A binder at this site has to satisfy greasy and charged groups lying side by side. On the target, a BLUF domain-containing protein from Brevundimonas, methionine, leucine and isoleucine side chains are interleaved with acids and arginines across helix, loop and strand. Covering the former risks burying the latter without partners.

Target sequence: MLYRVIYAAEALGATGTSVLSLAQILGVSERNNARDEITSRMLIHAGQVLQAAEGQRGDLDRLQKRLMADPRLGDLRILSDRPIISRSFTETMGLRRLSRGVADAVLAGRPLWELSPSQAEALLDDSSQPLSAVA

Starting nanobody: QVQLVESGGGLVQAGGSLRLSCAASGIESDFPGMAWYRQDPGKQRALVARISAGGGTHYDDSVKGRFTISRDNAKNTVHLQMNSLKPEDTAVYYCNARDLYSSREYWGQGTQVTVSS

Structure prediction before any mutation:
């Protein structure tokens, strides 16, 4: 059975502001997720990380252990953990950034971990971006 | 049931040191980390230091270089080494943990730290 888990965390140290740190996180996550048949998407904003991951329970449990053990992530929490019928993401690790307009409208200065599950899914879902839709 | 028990607070002269400890019981292996907060009279609790399950740390700017948070996973214990204490560090210090799934927060009883000039 497939699940989708949504995590939120603080990016500690230089991770939230360093291009090199971001590249290291994305590269390691992509390899691990490909091995474990996990599709996922990550958003980094204002020193915070939001990640949705899809896969089987055992593989997602291994991902959770990796995230909890990662010294670059603090205050990890689960915003949603639910069964799904099919995957929404095709990549093993997709990166998404918020535009200022979206950040202002959705967050209004609140941290990512205060988002509802539906708000978090909307921010991570390509199909929910009106500006990227083809007219 | 989750319980957090702080110890190590007390009275110390400015420039001195204290080591706070927080022993956690009833916590499953899914807790992501632990933190120390402080509460000044009439104010809300404020983050002092945080340590993730993987050992990553974060400090409030006012304590960087003076305080060190550490954890002993075998004993489910978190420590706050407080060096170069100032009268401004006087507060009640609380240990905090958050359940990964429920987002339920747990707090210790608090331990008083008093720094005399």
């Amino acid at each position: 059975m497939l699940y989708r888990v949504i995590y939120a965390a603080e990016a500690l140290g230089a991770t939230g502001t360093s291009v090199l740190s971001l590249a290291q996180i994305l590269g390691v996550s992509e390899r691990n997720n490909a091995r474990d048949e996990i599709t996922s998407r990550m958003l980094i904003h204002a020193g915070q990380v939001l990640q949705a991951a899809e896969g089987q329970r055992g593989d997602l449990d291994r991902l959770q252990k990796r995230l909890m053990a990662d010294p670059r992530l603090g205050d990890l929490r689960i915003l949603s953990d639910r069964p799904i019928i099919s995957r929404s993401f095709t990549e093993t690790m997709g990166l998404r950034r918020l535009s200022r307009g979206v950040a202002d409208a959705v967050l209004a200065g609140r941290p990512l971990w205060e988002l509802s599950p539906s708000q978090a899914e909307a921010l991570l879902d390509d199909s929910s971006q009106p500006l990227s839709a083809v007219a | 049931q989750v319980q957090l028990v702080e110890s190590g607070g007390g009275l110390v002269q400015a420039g001195g040191s204290l080591r706070l400890s927080c022993a956690a019981s009833g916590i499953e292996s899914d807790f992501p980390g632990m933190a120390w907060y402080r509460q000044d009279p009439g104010k809300q609790r404020a983050l002092v230091a945080r340590i993730s399950a993987g050992g990553g740390t974060h400090y409030d700017d006012s304590v960087k270089g003076r305080f060190t948070i550490s954890r002993d996973n075998a004993k489910n214990t978190v420590h706050l080494q407080m060096n170069s204490l100032k009268p401004e560090d006087t507060a009640v210090y609380y240990c905090n943990a958050r359940d990964l799934y429920s987002s339920r927060e747990y707090w210790g009883q608090g331990t008083q730290v008093t720094v005399s000039s």

Residues are numbered sequentially along each chain, not by an antibody scheme. At the outset, the binder's CDR1 rests on target L76, CDR2 meets M68 and the acids E10 and D75, and CDR3 lies against the strand carrying R77 and I78. Each step mutates the binder and compares it with the reference, the best design so far. Nothing here is measured: the structures are predicted, and every change in binding reflects how the prediction scores that variant's interface.

## Step 1: G54K and L100F

With G54K and L100F, the nanobody is predicted to bind far worse. In the reference, G54 hydrogen bonds backbone to backbone with target M68. L100 does the same with I78, while nestling among target Q64, M68, L76 and R77. The variant has no reliable pose. Extra bulk could disrupt either close approach.

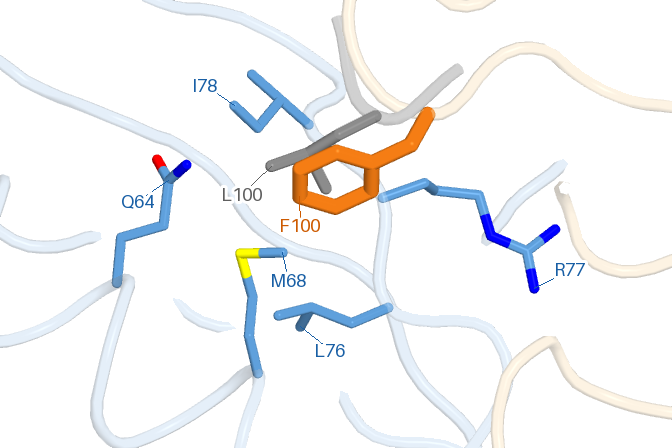
L100F beside target Q64, M68, L76, R77 and I78, with the old side chain gray, the new one orange and target residues blue. Here and below, any dashes link polar atoms that lie close in one sampled model; some don't hold up in repeat predictions, and the text doesn't count them.

## Step 2: P32H

P32H alone is predicted to be severely damaging. This CDR1 proline sits against target L76, and with histidine the complex cannot be placed with confidence. A larger, polar ring may suit that nonpolar contact poorly.

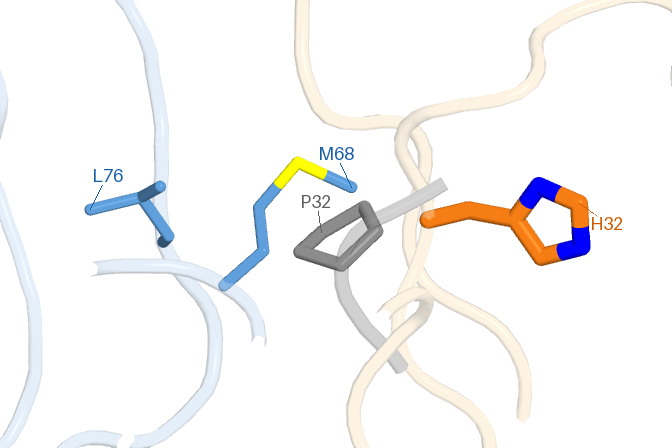
P32H near target M68 and L76.

## Step 3: P32M

The modelled interface deteriorates sharply with P32M. Methionine ought to be good company for target L76, yet no dependable pose emerges. Hydrophobicity seems insufficient here, and proline's compactness or its restraint on the backbone may be what counts.

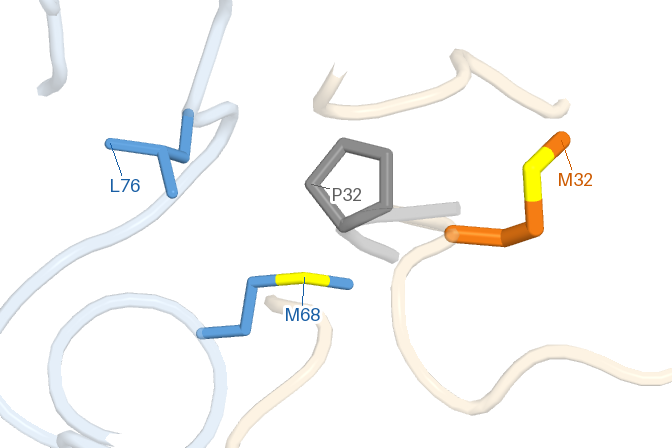
P32M laid onto the earlier design's pose, with target M68 and L76.

## Step 4: R50S and G56A

The R50S and G56A variant is far inferior by the score. Binder R50 forms salt bridges with target E10 and D75, whereas G56 only grazes L12 and P71. The docking becomes uncertain. Leaving those acids without their arginine is the likelier cause, though the alanine may contribute.

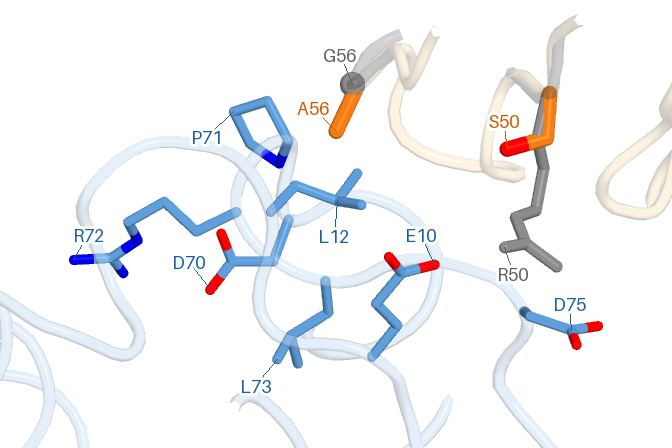
G56A and R50S laid onto the earlier pose, near target E10, L12, P71 and D75.

## Step 5: D30T and Y101R

Together, D30T and Y101R are predicted to be advantageous. Binder D30 hardly reaches target Q64 and M68, but threonine packs against the methionine, a natural partner for its methyl group. R101 gives up tyrosine's hydrogen bond to target Q64, keeps the packing on I78 and forms a salt bridge with D81, despite approaching the positive R57. Either change could supply the gain, and both enter the reference.

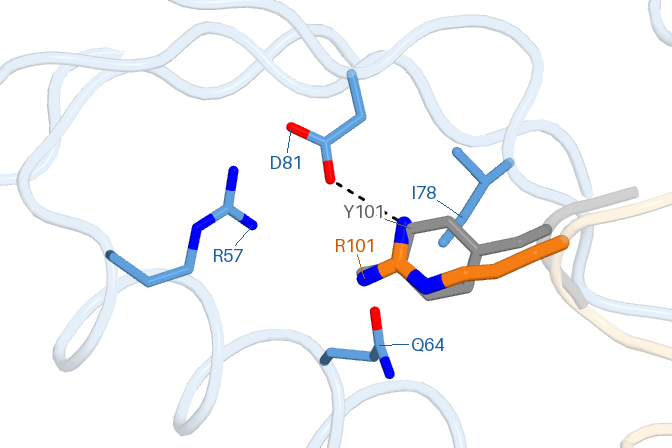
Y101R among target R57, Q64, I78 and D81.

## Step 6: G33H and R50S

Combining G33H with R50S gives what is expected to be a much weaker binder. G33 just brushes target D75, and serine at 50 can supply neither the charge nor the reach to pair with E10 and D75. Again no pose is trustworthy, but R50S again has a companion that could share the blame.

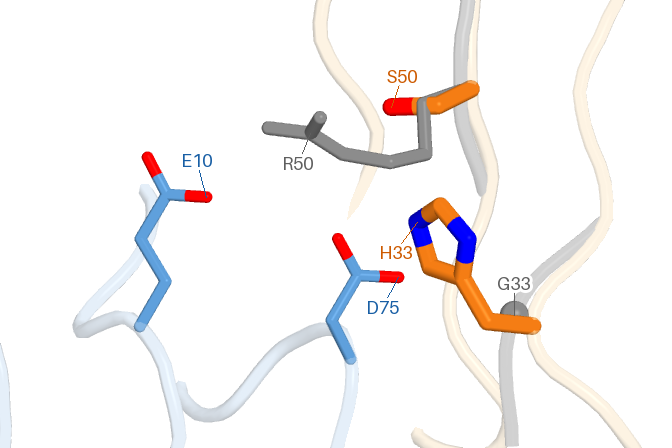
G33H and R50S laid onto the earlier pose, with target E10 and D75.

## Step 7: D99T and S102G

The modelled interface improves with D99T and S102G. Neither CDR3 position touches the target consistently, before or after, so contacts do not explain the result. Removing a charge or allowing glycine's wider backbone angles might help the loop settle. Both mutations are carried forward.

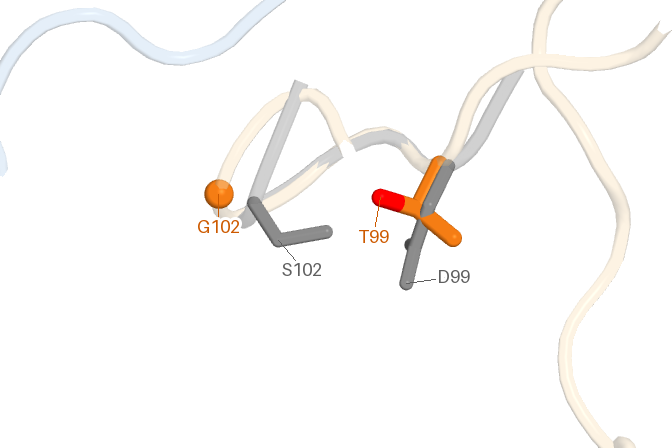
D99T and S102G, with no target residue close enough to draw.

## Step 8: S103P

S103P is superior by the score and joins the reference. Serine only skims target R77, whereas the proline's backbone hydrogen bonds to it, presumably through the carbonyl. In this model the backbones of binder T99 and G102 also engage R77.

Binder R98 moves clear of that like charge and pairs with target D75, on which P32 now packs too. Binder A53 loses its packing on target M68, and L100 on Q64. Proline probably fixes CDR3 in a shape that cradles the target's arginine.

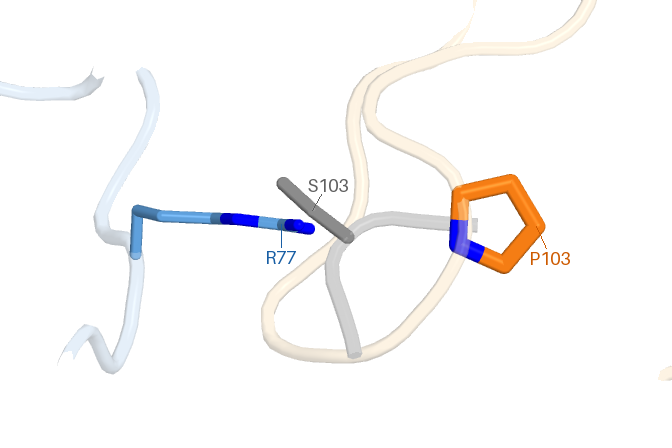
S103P next to target R77.

## Step 9: A53Y

A53Y is predicted to be tolerated, with essentially no change. Tyrosine packs on target M68, which alanine scarcely touches. There is evidently room in the model for a ring, but the added contact brings no clear gain, and the reference keeps alanine.

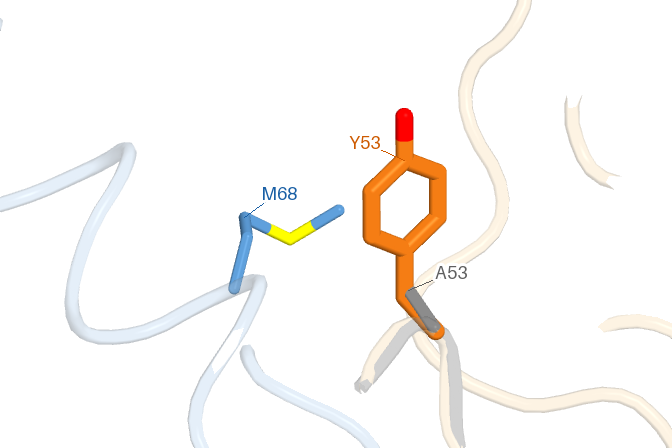
A53Y beside target M68.

## Step 10: P32L

P32L is predicted to bind much worse. The reference proline now fits against target M68, D75 and L76, and leucine leaves no credible pose. As with histidine and methionine, the side chain may be too large, or the loop may miss its rigid ring.

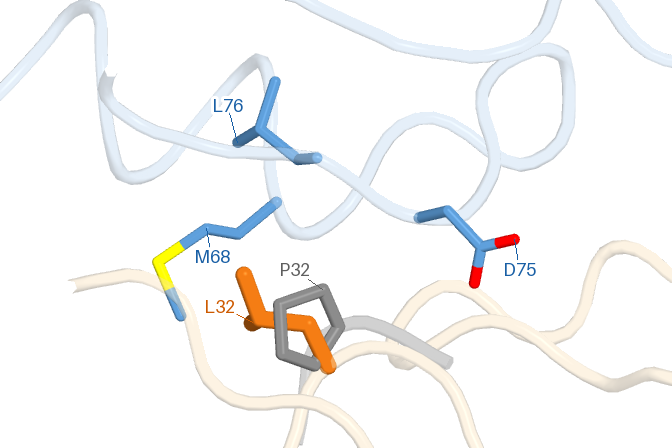
P32L with target M68, D75 and L76.

## Step 11: T30P and G102T

T30P with G102T makes the modelled interface deteriorate badly. P30 retains only a glancing touch on target M68, and T102 loses glycine's backbone bond to R77. Binder T99 also releases R77, and P32 leaves D75. Fresh packing of binder A53 and L100 on M68 does not compensate. A branched residue may distort the CDR3 turn, although CDR1 changes too.

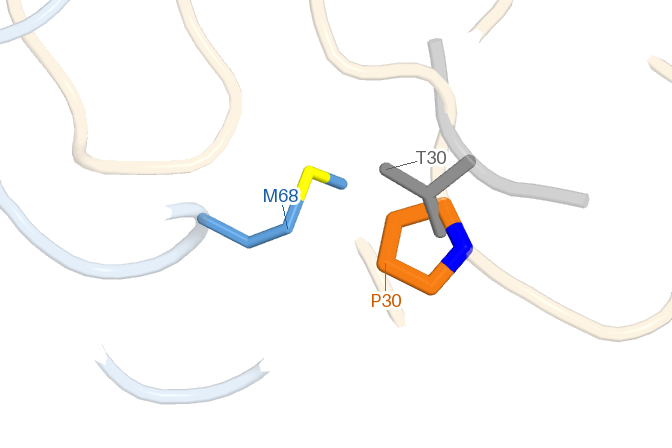
T30P beside target M68.

## Step 12: G33H and R104Y

G33H and R104Y together prove far inferior by the score. Binder R104 packs on target W113 but lies near the like-charged R77. Tyrosine removes that repulsion, packs on R77 and hydrogen bonds to the backbone of I78, while H33 merely brushes D75.

Yet binder R50 loses its salt bridge to D75, P32 its packing there, and T99 its backbone bond to R77. Attractive local contacts seem to be outweighed by this wider disturbance, which either mutation could cause.

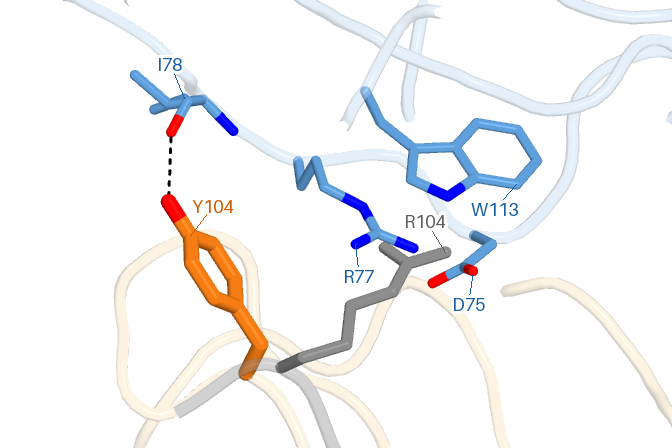
R104Y with target D75, R77, I78 and W113.

## Step 13: F31I

F31I leaves predicted binding about where it was. Both side chains make only marginal contact with target M68, which may explain the indifference. A hydrogen bond from binder T99 to target R77 disappears, as does R104's unfavorable proximity to that arginine. The reference retains phenylalanine.

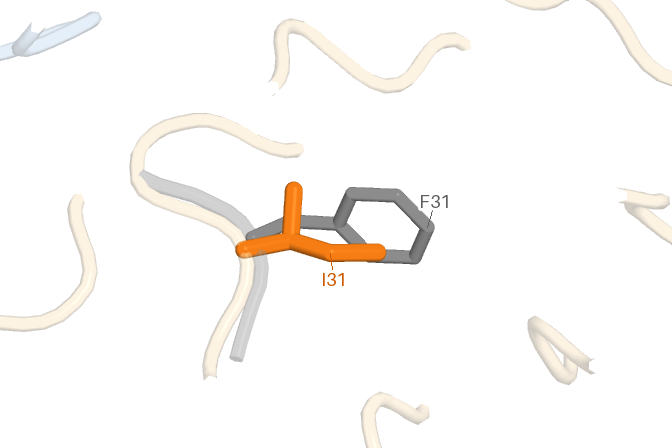
F31I, with no target residue near enough to be shown.

## Step 14: G33K and T99W

The pair G33K and T99W is predicted to be highly damaging. Lysine might seem a good match for nearby target D75, but the variant finds no convincing pose. Tryptophan replaces a small residue that hydrogen bonds to target R77, and crowding at either position is plausible.

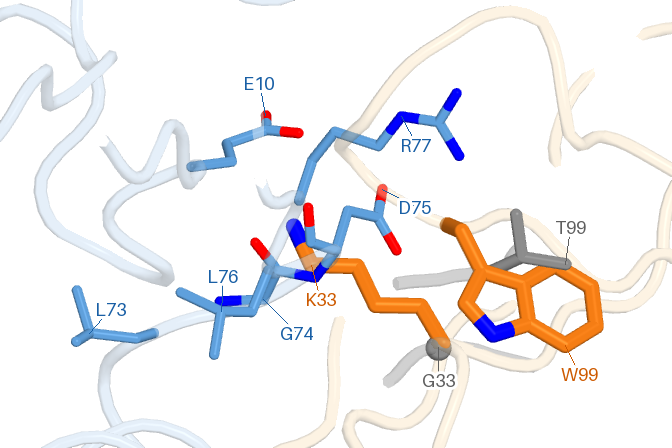
T99W and G33K laid onto the earlier pose, near target E10, D75, L76 and R77.

## Step 15: P32S and P103A

A far weaker binder is expected from P32S with P103A. Unlike the larger replacements, S32 still packs on target M68 and L76, and it adds a hydrogen bond to the L76 backbone. However, binder A103 and T99 let go of R77, and T30 slips off M68. Small size may preserve the pose at 32, while losing one or both prolines probably loosens the loops.

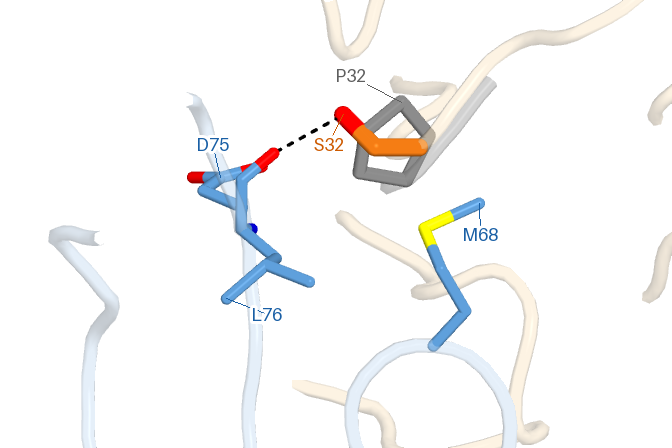
P32S against target M68, D75 and L76.

## Step 16: R101Y and G102S

Restoring starting residues with R101Y and G102S is predicted to make binding far worse. Tyrosine still packs on target I78 but cannot form the salt bridge to D81. Binder S102 and T99 both lose hold of R77. This supports the value of the charge, the glycine or both, without separating them.

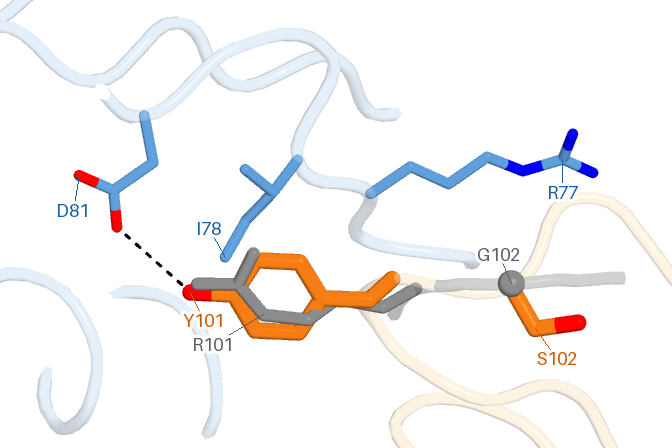
R101Y and G102S near target R77, I78 and D81.

## Step 17: F31N and G33V

With F31N and G33V, the modelled interface deteriorates greatly. The original residues only graze target M68 and D75, respectively, yet the variant cannot be docked reliably. Direct contacts explain little here. Both positions flank binder P32 and may help to place it.

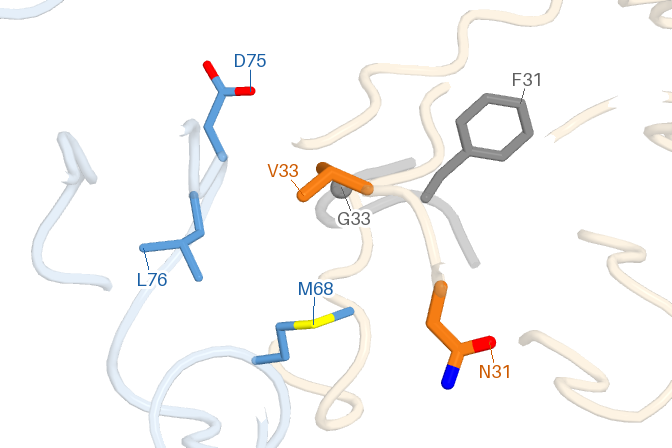
G33V and F31N near target M68, D75 and L76.

## Step 18: R101L and P103V

R101L plus P103V is markedly inferior by the score. Leucine keeps the packing on target I78 but forfeits the D81 salt bridge. The backbone bonds to R77 from binder positions 103 and 99 vanish, and R98 drifts back toward that like charge. Nonpolar bulk appears to be no substitute for charge pairing, loop shape or both.

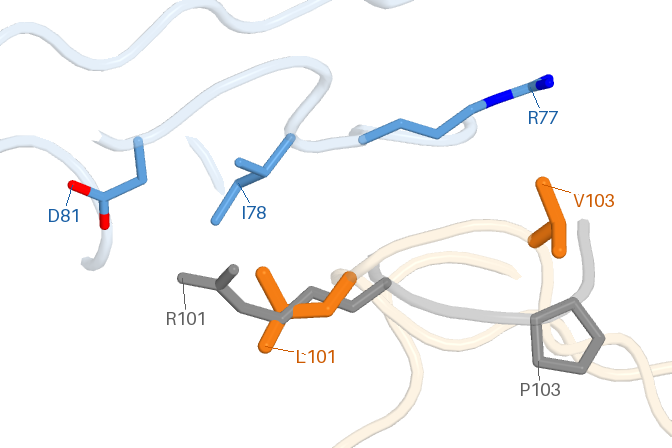
R101L and P103V with target R77, I78 and D81.

## What the target asks of a binder

The best design is the reference from step 8, carrying D30T, D99T, Y101R, S102G and S103P. Its modelled interface is confident, and it is predicted to bind far better than the starting nanobody.

Final sequence: QVQLVESGGGLVQAGGSLRLSCAASGIESTFPGMAWYRQDPGKQRALVARISAGGGTHYDDSVKGRFTISRDNAKNTVHLQMNSLKPEDTAVYYCNARTLRGPREYWGQGTQVTVSS

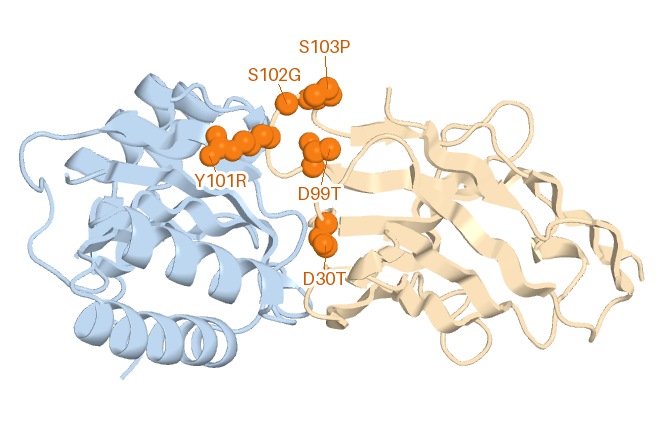
The final complex, with the target pale blue, the binder pale orange and side chains that differ from the start as orange spheres.

The predictions favor arginines facing the target's acids: binder R50 at E10 and D75, R98 at D75, and R101 at D81. The target's nonpolar residues appear to suit modest side chains, with binder T30 on M68, P32 on M68 and L76, and L100 on L76 and I78. Binder G54 and L100 add backbone pairing with M68 and I78. Target R77 is held largely by the backbone of binder T99, G102 and P103, so this turn seems to need residues that set its shape.

Above all, the predictions favor keeping proline at binder positions 32 and 103, where single mutations give the clearest evidence. They disfavor enlarging G33, G54 or G102 and removing R50 or R101, though those changes come only in pairs. Isoleucine at 31 and tyrosine at 53 are neutral in the models. Avoid buying a new local contact at the cost of the network around target D75 and R77.